Interviewer: The target is a DUF2141 domain-containing protein from Caulobacteraceae, possibly just one domain of it: MLFLAAALLLLTTQAAPADSSVVVTFETGARTGSVMVALYDSEAAYNGGPAVARLAVPADGPVVARFDHLPAGDYAVKAFHDVNGDGRMNANPFGIPIEPYAFSNNAVGNMGPARWAAARFPVSGQTAQTISIR

The starting design is a nanobody, numbered sequentially rather than by an antibody scheme: EVQLVESGGGLVQAGGSLGLSCSASGLDFSDYTMGWYRQAPGKQREFVARISKEGLTMYADTVKGRFTISRDNAKNTVYLQMNSLKPEDTAVYYCSSLKFFFIQYWGQGTLVTVSS

Here is the predicted structure of the unmutated complex.
């Protein structure tokens, strides 16, 4: 009498490993206030969606933002230097910042934010960016 | 879903006029700065004109005095009136919306061809 025990194999789908990191070093002009950093994990997020992470880094010392526990993929950074410390980006009537701002890869826009294609960078493992924000 | 849809492109003789429009949906139009960009073959996309939510306008030097941007918030529409057209104005024209500098949307573009 042979009992075939069919082991019910429950396949759990696991999220992609979240073991990558991004370290962003900012080269600032002013040393007051904070650099406000937003990390985006897709083109859709970059173009009006939510950041996957945000940090405020004081500008009176080394300006380094670290984002840990990231899935591998493409990312982009938007940043502005909140020189007066009010937590808001000061801008002219057209919404163009009058405080320093920058994007990953030191990408530049044309009368607007840098495009995702210019700002995106691949992340796998530990990845670094150096961004000039003057 | 934000959509910007341009219309009014076509073929026009040099010295002629053409009006473009851009219909917006999926956004609070009155809160956005609206604008037009253009891209000629083999060139980078360049700024043409911008209108703030309060109606303040800005133009590229190459179009000042010839092009007029306007908006109708009740119709969620921005317009570009192009007069005294030159062959150099030949490009795909893109509508764009901008909020807080960092939130920017784009239309699909409409082709304007100016023949000599």
């Amino acid at each position: 009498m042979l009992f075939l025990a069919a082991a019910l194999l429950l396949l759990t789908t696991q999220a992609a490993p979240a073991d990558s990191s991004v370290v962003v070093t900012f080269e600032t002009g002013a040393r007051t206030g904070s650099v406000m950093v937003a990390l985006y994990d897709s083109e859709a997020a970059y173009n009006g969606g939510p950041a996957v992470a945000r940090l405020a880094v004081p500008a009176d010392g080394p300006v380094v933002a670290r984002f840990d526990h990231l899935p591998a993929g493409d990312y982009a950074v938007k940043a502005f230097h909140d020189v007066n410390g009010d937590g808001r980006m000061n801008a002219n009537p057209f919404g163009i910042p009058i405080e320093p701002y920058a994007f990953s890869n030191n990408a530049v826009g044309n009368m607007g934010p840098a495009r995702w294609a210019a700002a995106r960078f691949p992340v796998s493992g530990q990845t670094a960016q150096t961004i000039s924000i003057r | 879903e934000v959509q910007l849809v341009e219309s009014g492109g076509g073929l026009v003789q040099a010295g002629g006029s053409l009006g473009l429009s851009c219909s917006a949906s999926g956004l609070d139009f009155s809160d956005y700065t609206m604008g037009w960009y253009r891209q000629a073959p083999g060139k980078q996309r360049e700024f043409v004109a911008r209108i703030s939510k309060e109606g303040l306008t800005m133009y590229a030097d190459t179009v000042k005095g010839r092009f007029t941007i306007s908006r109708d918030n009740a119709k969620n529409t921005v317009y570009l009136q192009m007069n005294s057209l030159k062959p150099e104005d030949t490009a795909v024209y893109y509508c764009s919306s901008l909020k807080f500098f960092f939130i920017q949307y784009w239309g699909q573009g409409t082709l304007v061809t100016v023949s000599s």

How does it sit on the target?

Designer: It has no reliably predicted position. All structures and binding effects here are model predictions, so experiments might show something different.

Interviewer: Does binding get worse or better with F101K in the binder's CDR3?

Designer: Worse, the prediction says. An aromatic ring gives way to a positive charge, but neither version docks convincingly, so no contact explains the drop.

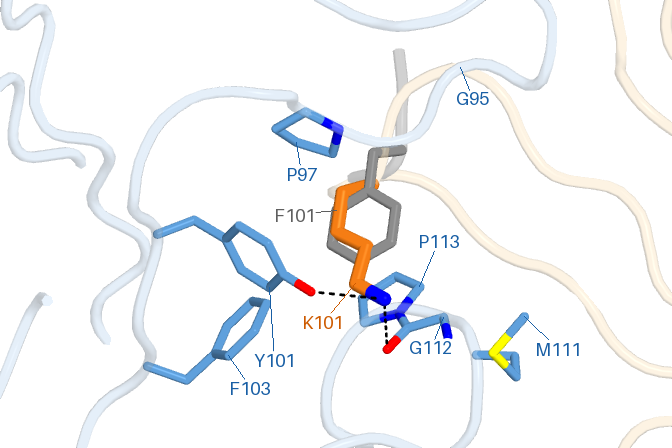
F101K, with the old side chain gray, the new one orange, and target residues including P97, Y101 and F103 blue. Here and below, any dashes link polar atoms that lie close in one sampled model; the text counts only contacts that most of the models share.

Interviewer: How would binding shift with M58V in CDR2?

Designer: It is expected to weaken. Valine is shorter and less flexible than methionine, though with the placement still uncertain I can't say why that matters.

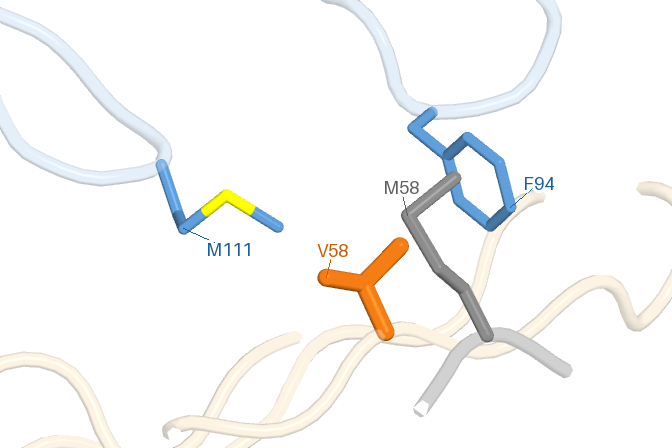
M58V with target F94 and M111.

Interviewer: Is F102W, in CDR3, an improvement over the running best?

Designer: No, it's predicted to be on par. The larger ring leaves the binder's position unresolved, and phenylalanine stays.

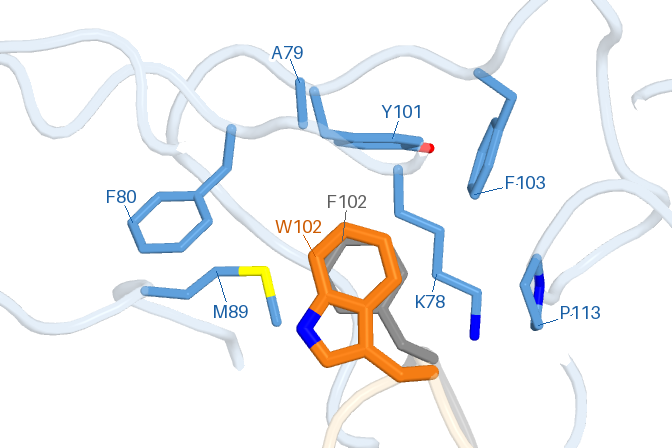
F102W with target K78, F80, M89 and F103.

Interviewer: Is binding worse or better with L98V in CDR3?

Designer: Worse, as modelled. The side chain remains hydrophobic but shortens, and there is no dependable interface to interpret.

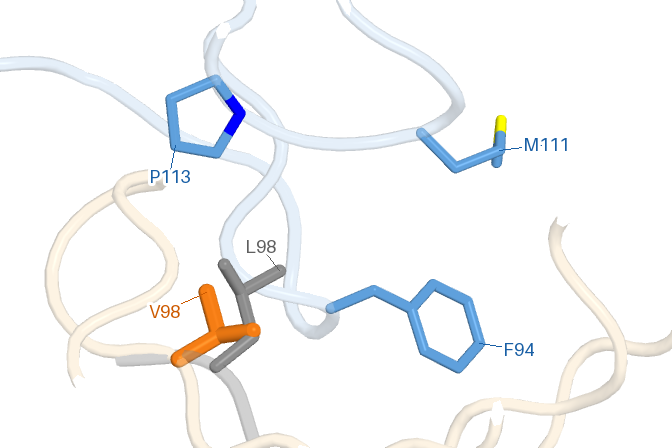
L98V with target F94, M111 and P113.

Interviewer: What if CDR3 takes on F101W/Q104E?

Designer: Predicted binding weakens. A bigger ring and a negative charge arrive together, still without a settled pose, so neither can be singled out.

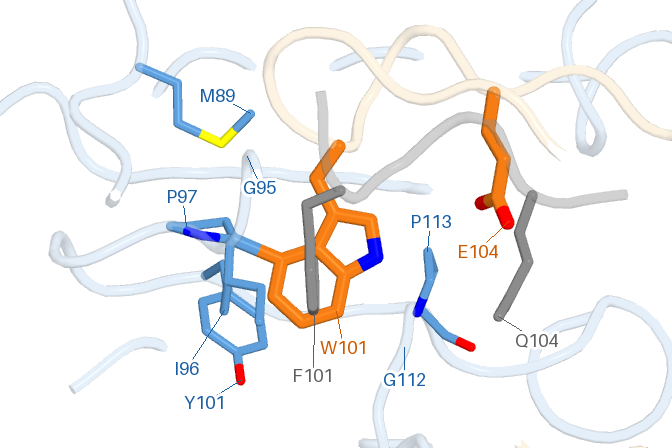
F101W/Q104E with target M89, P97, Y101 and P113.

Interviewer: Does T33I, in CDR1, improve on the starting design?

Designer: Yes, it's a large predicted improvement and becomes the running best. The binder now has a well-defined position, with its I33 against target F94. Isoleucine branches like threonine but is larger and lacks the hydroxyl, which plausibly suits that nonpolar ring.

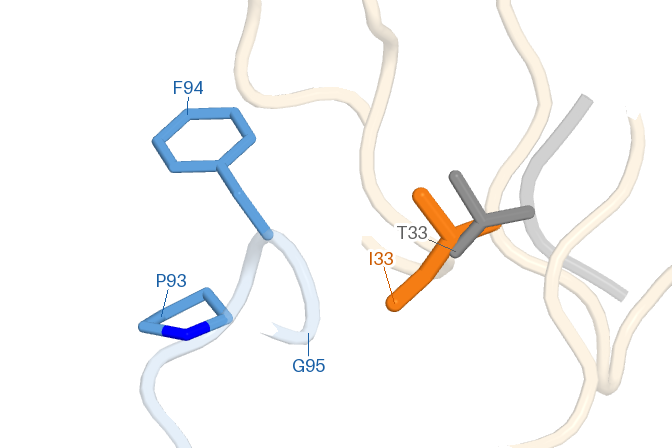
T33I with target P93, F94 and G95.

Interviewer: Does binding get worse or better with I33G/L56W?

Designer: Far worse, by prediction, and the pose becomes uncertain again. Beforehand, binder I33 touches target F94, while L56 in CDR2 rests on target P93 and F94. Glycine removes one side chain and tryptophan may crowd the other site, but their effects can't be separated.

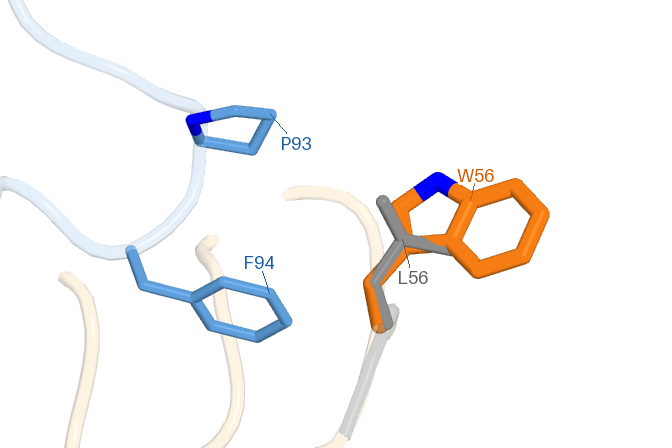
L56W, laid onto the earlier design's pose, with target P93 and F94.

Interviewer: How would binding shift with F101I/I103L in CDR3?

Designer: It is predicted to strengthen, and both substitutions carry forward. Binder F101 lies against target G95, I96, P97, Y101, F103 and G112. The smaller I101 keeps P97, Y101 and G112 and adds target M89, which binder F100 now also reaches. Binder position 103 goes from resting on target G48 to grazing N47, G48 and P113. The loop may fit better around M89, though neither substitution alone can take credit.

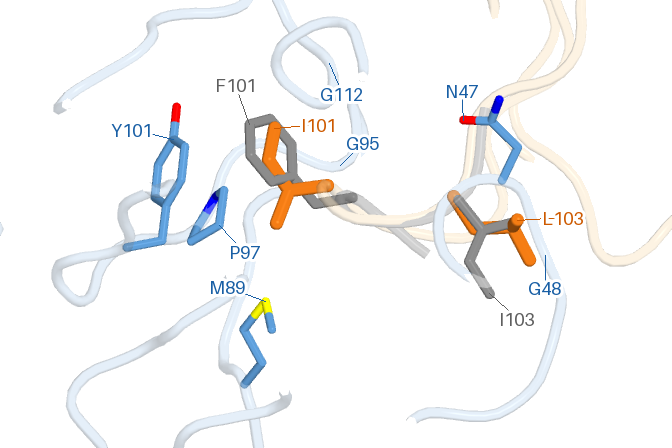
F101I/I103L with target G48, M89, P97 and Y101.

Interviewer: Is L98Y an improvement over the running best?

Designer: No, it's a large step backward in predicted binding. Binder L98 sits against target G95. Tyrosine keeps that contact, hydrogen-bonds to the G95 backbone and reaches target G112, while the binder's framework Y37 gains a hydrogen bond to the target's M111 backbone. Those gains don't explain the loss, though perhaps the ring is too bulky here.

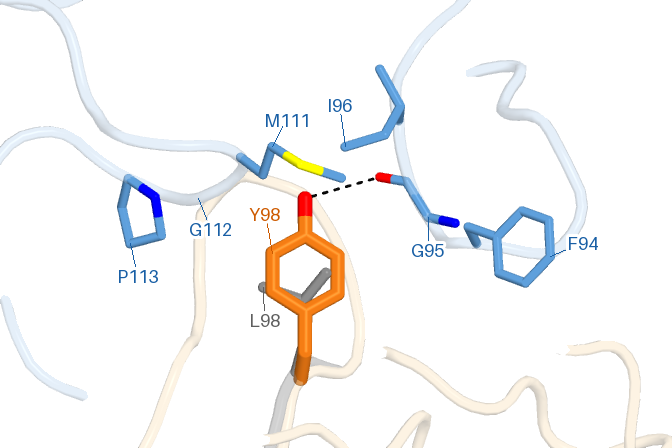
L98Y with target F94, G95 and G112.

Interviewer: Worse or better with L56K/Q104L?

Designer: Much worse, as computed. At binder position 56, lysine keeps target F94 but loses P93, whereas position 104 touches target P113 either way. Binder Y37 again bonds to target M111. A charge beside a nonpolar patch could be costly, but this candidate doesn't isolate it.

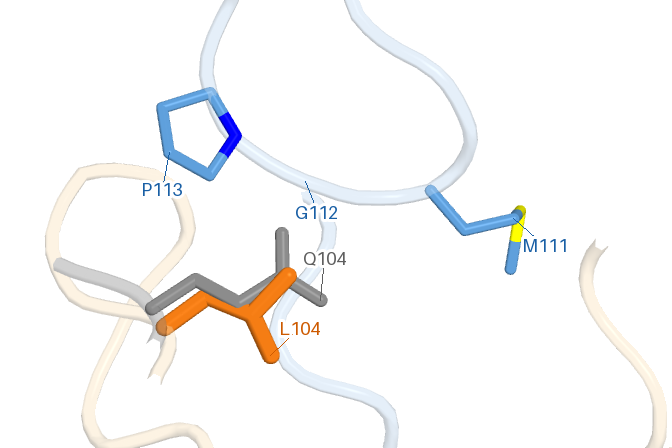
Q104L with target M111, G112 and P113.

Interviewer: How would binding respond to L103R?

Designer: It is expected to weaken sharply. Binder L103 only brushes target N47, G48 and P113, and arginine finds no lasting partner. The bond from binder Y37 to target M111 appears here too. Losing such light contacts hardly explains the drop, so the charge or length may disturb CDR3.

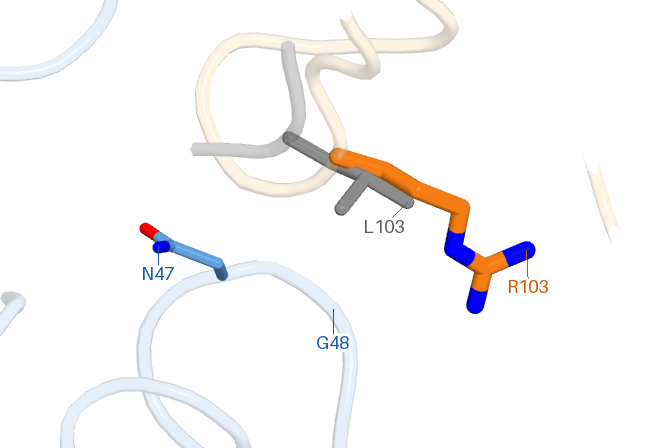
L103R with target N47 and G48.

Interviewer: Is R50F, in CDR2, an improvement?

Designer: No, it's a major predicted setback. Binder R50 lies against target F94 and M111 and hydrogen-bonds to both backbones. Phenylalanine's ring cannot make those bonds and retains only the M111 contact. Binder M58 also loses target M111, and binder F102 loses target A79, although binder Y37 bonds to M111. Arginine seems to anchor the wider interface.

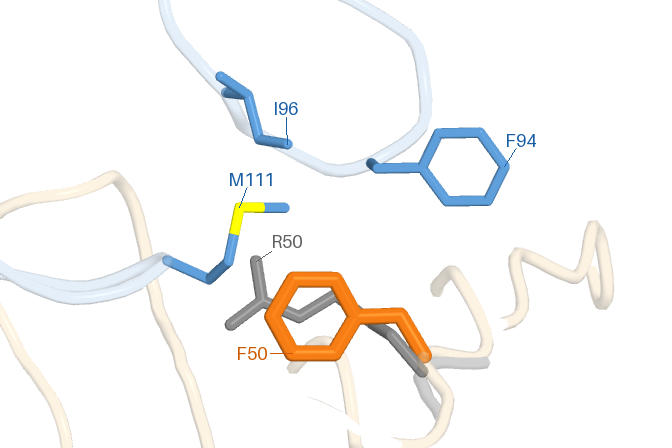
R50F with target F94, I96 and M111.

Interviewer: Does binding get worse or better with F100N in CDR3?

Designer: Better, according to the prediction, so this candidate becomes the running best. Both residues touch target M89, which leaves the gain unexplained by contacts. A small polar side chain might suit the loop's shape or exposure to water.

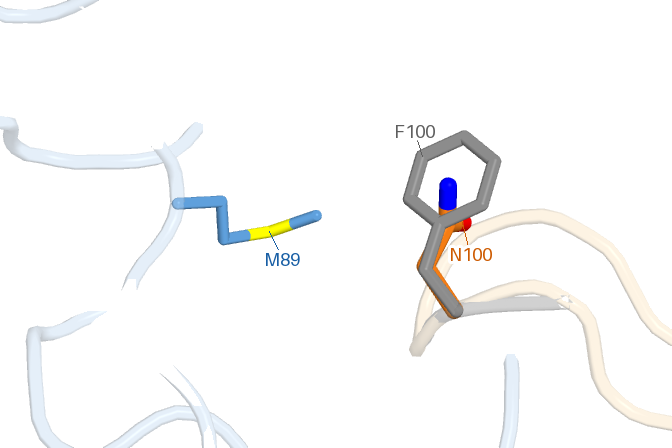
F100N with target M89.

Interviewer: How would binding shift with F102L?

Designer: It weakens in the model. Leucine keeps the binder's backbone hydrogen bond to target K78 and its packing against K78, M89 and F103, but loses target A79, F80 and Y101. The broad aromatic ring probably fills this site more completely.

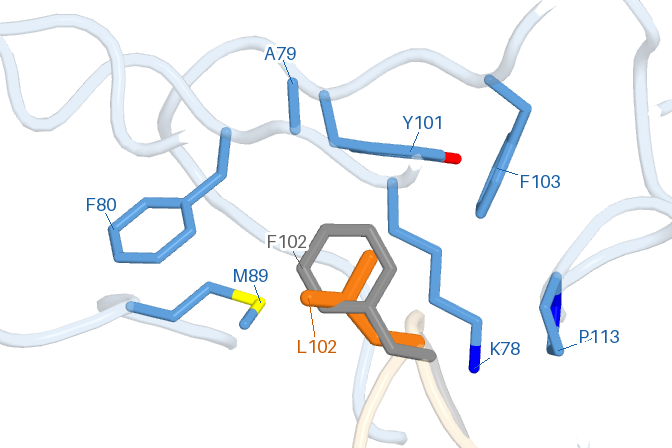
F102L with target K78, A79, F80, M89, Y101 and F103.

Interviewer: Is R50L/Y105S an improvement over the running best?

Designer: No, predicted binding falls steeply. Binder L50 still touches target F94 and M111, but without arginine's hydrogen bonds. In CDR3, Y105 skims target N47 and G48, while serine makes no consistent contact. Binder Y37 stops packing against target N110 and bonds to M111. The result echoes R50F, though Y105S may contribute.

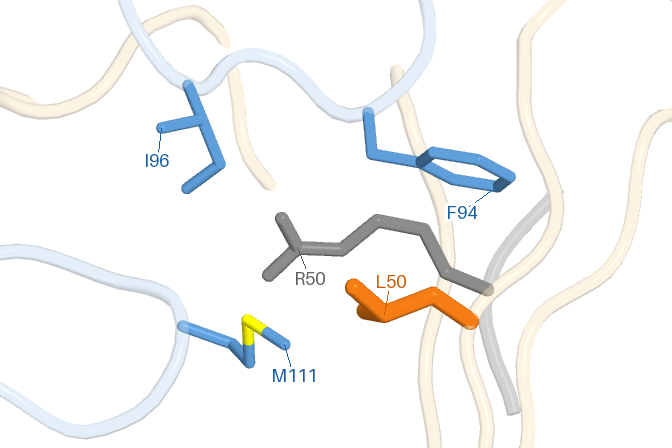
R50L with target F94, I96 and M111.

Interviewer: Which design is best overall?

Designer: The one carrying T33I/F100N/I103L together with F101I, which has a confidently modelled interface and far better predicted binding than the start: EVQLVESGGGLVQAGGSLGLSCSASGLDFSDYIMGWYRQAPGKQREFVARISKEGLTMYADTVKGRFTISRDNAKNTVYLQMNSLKPEDTAVYYCSSLKNIFLQYWGQGTLVTVSS

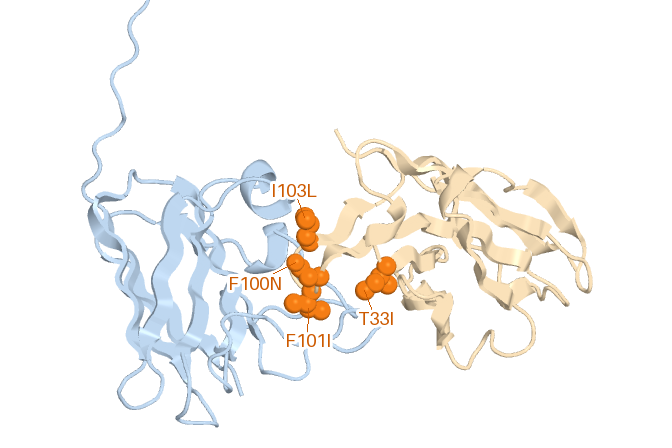
The whole final complex, with the target pale blue, the binder pale orange, and side chains that differ from the start as orange spheres.

Interviewer: What does this target want from a binder?

Designer: The predictions favor nonpolar cover for its loops, supported by hydrogen bonds to their backbone. Binder I33, S52, L56 and M58 gather around target F94, with isoleucine at 33 the clearest single gain. Binder F47 and M58 meet target M111, and arginine at 50 bridges the F94 and M111 backbones. Binder Y37 bonds to the backbone of target N110; a new bond to M111 accompanies only much poorer candidates, though it need not be the cause.

In CDR3, they favor phenylalanine at 102 against the target's strands, leucine at 98, asparagine at 100, and isoleucine at 101 paired with leucine at 103. They argue against hydrophobic replacements for R50, valine or tyrosine at 98, arginine at 103, and trading the ring at 102 for leucine.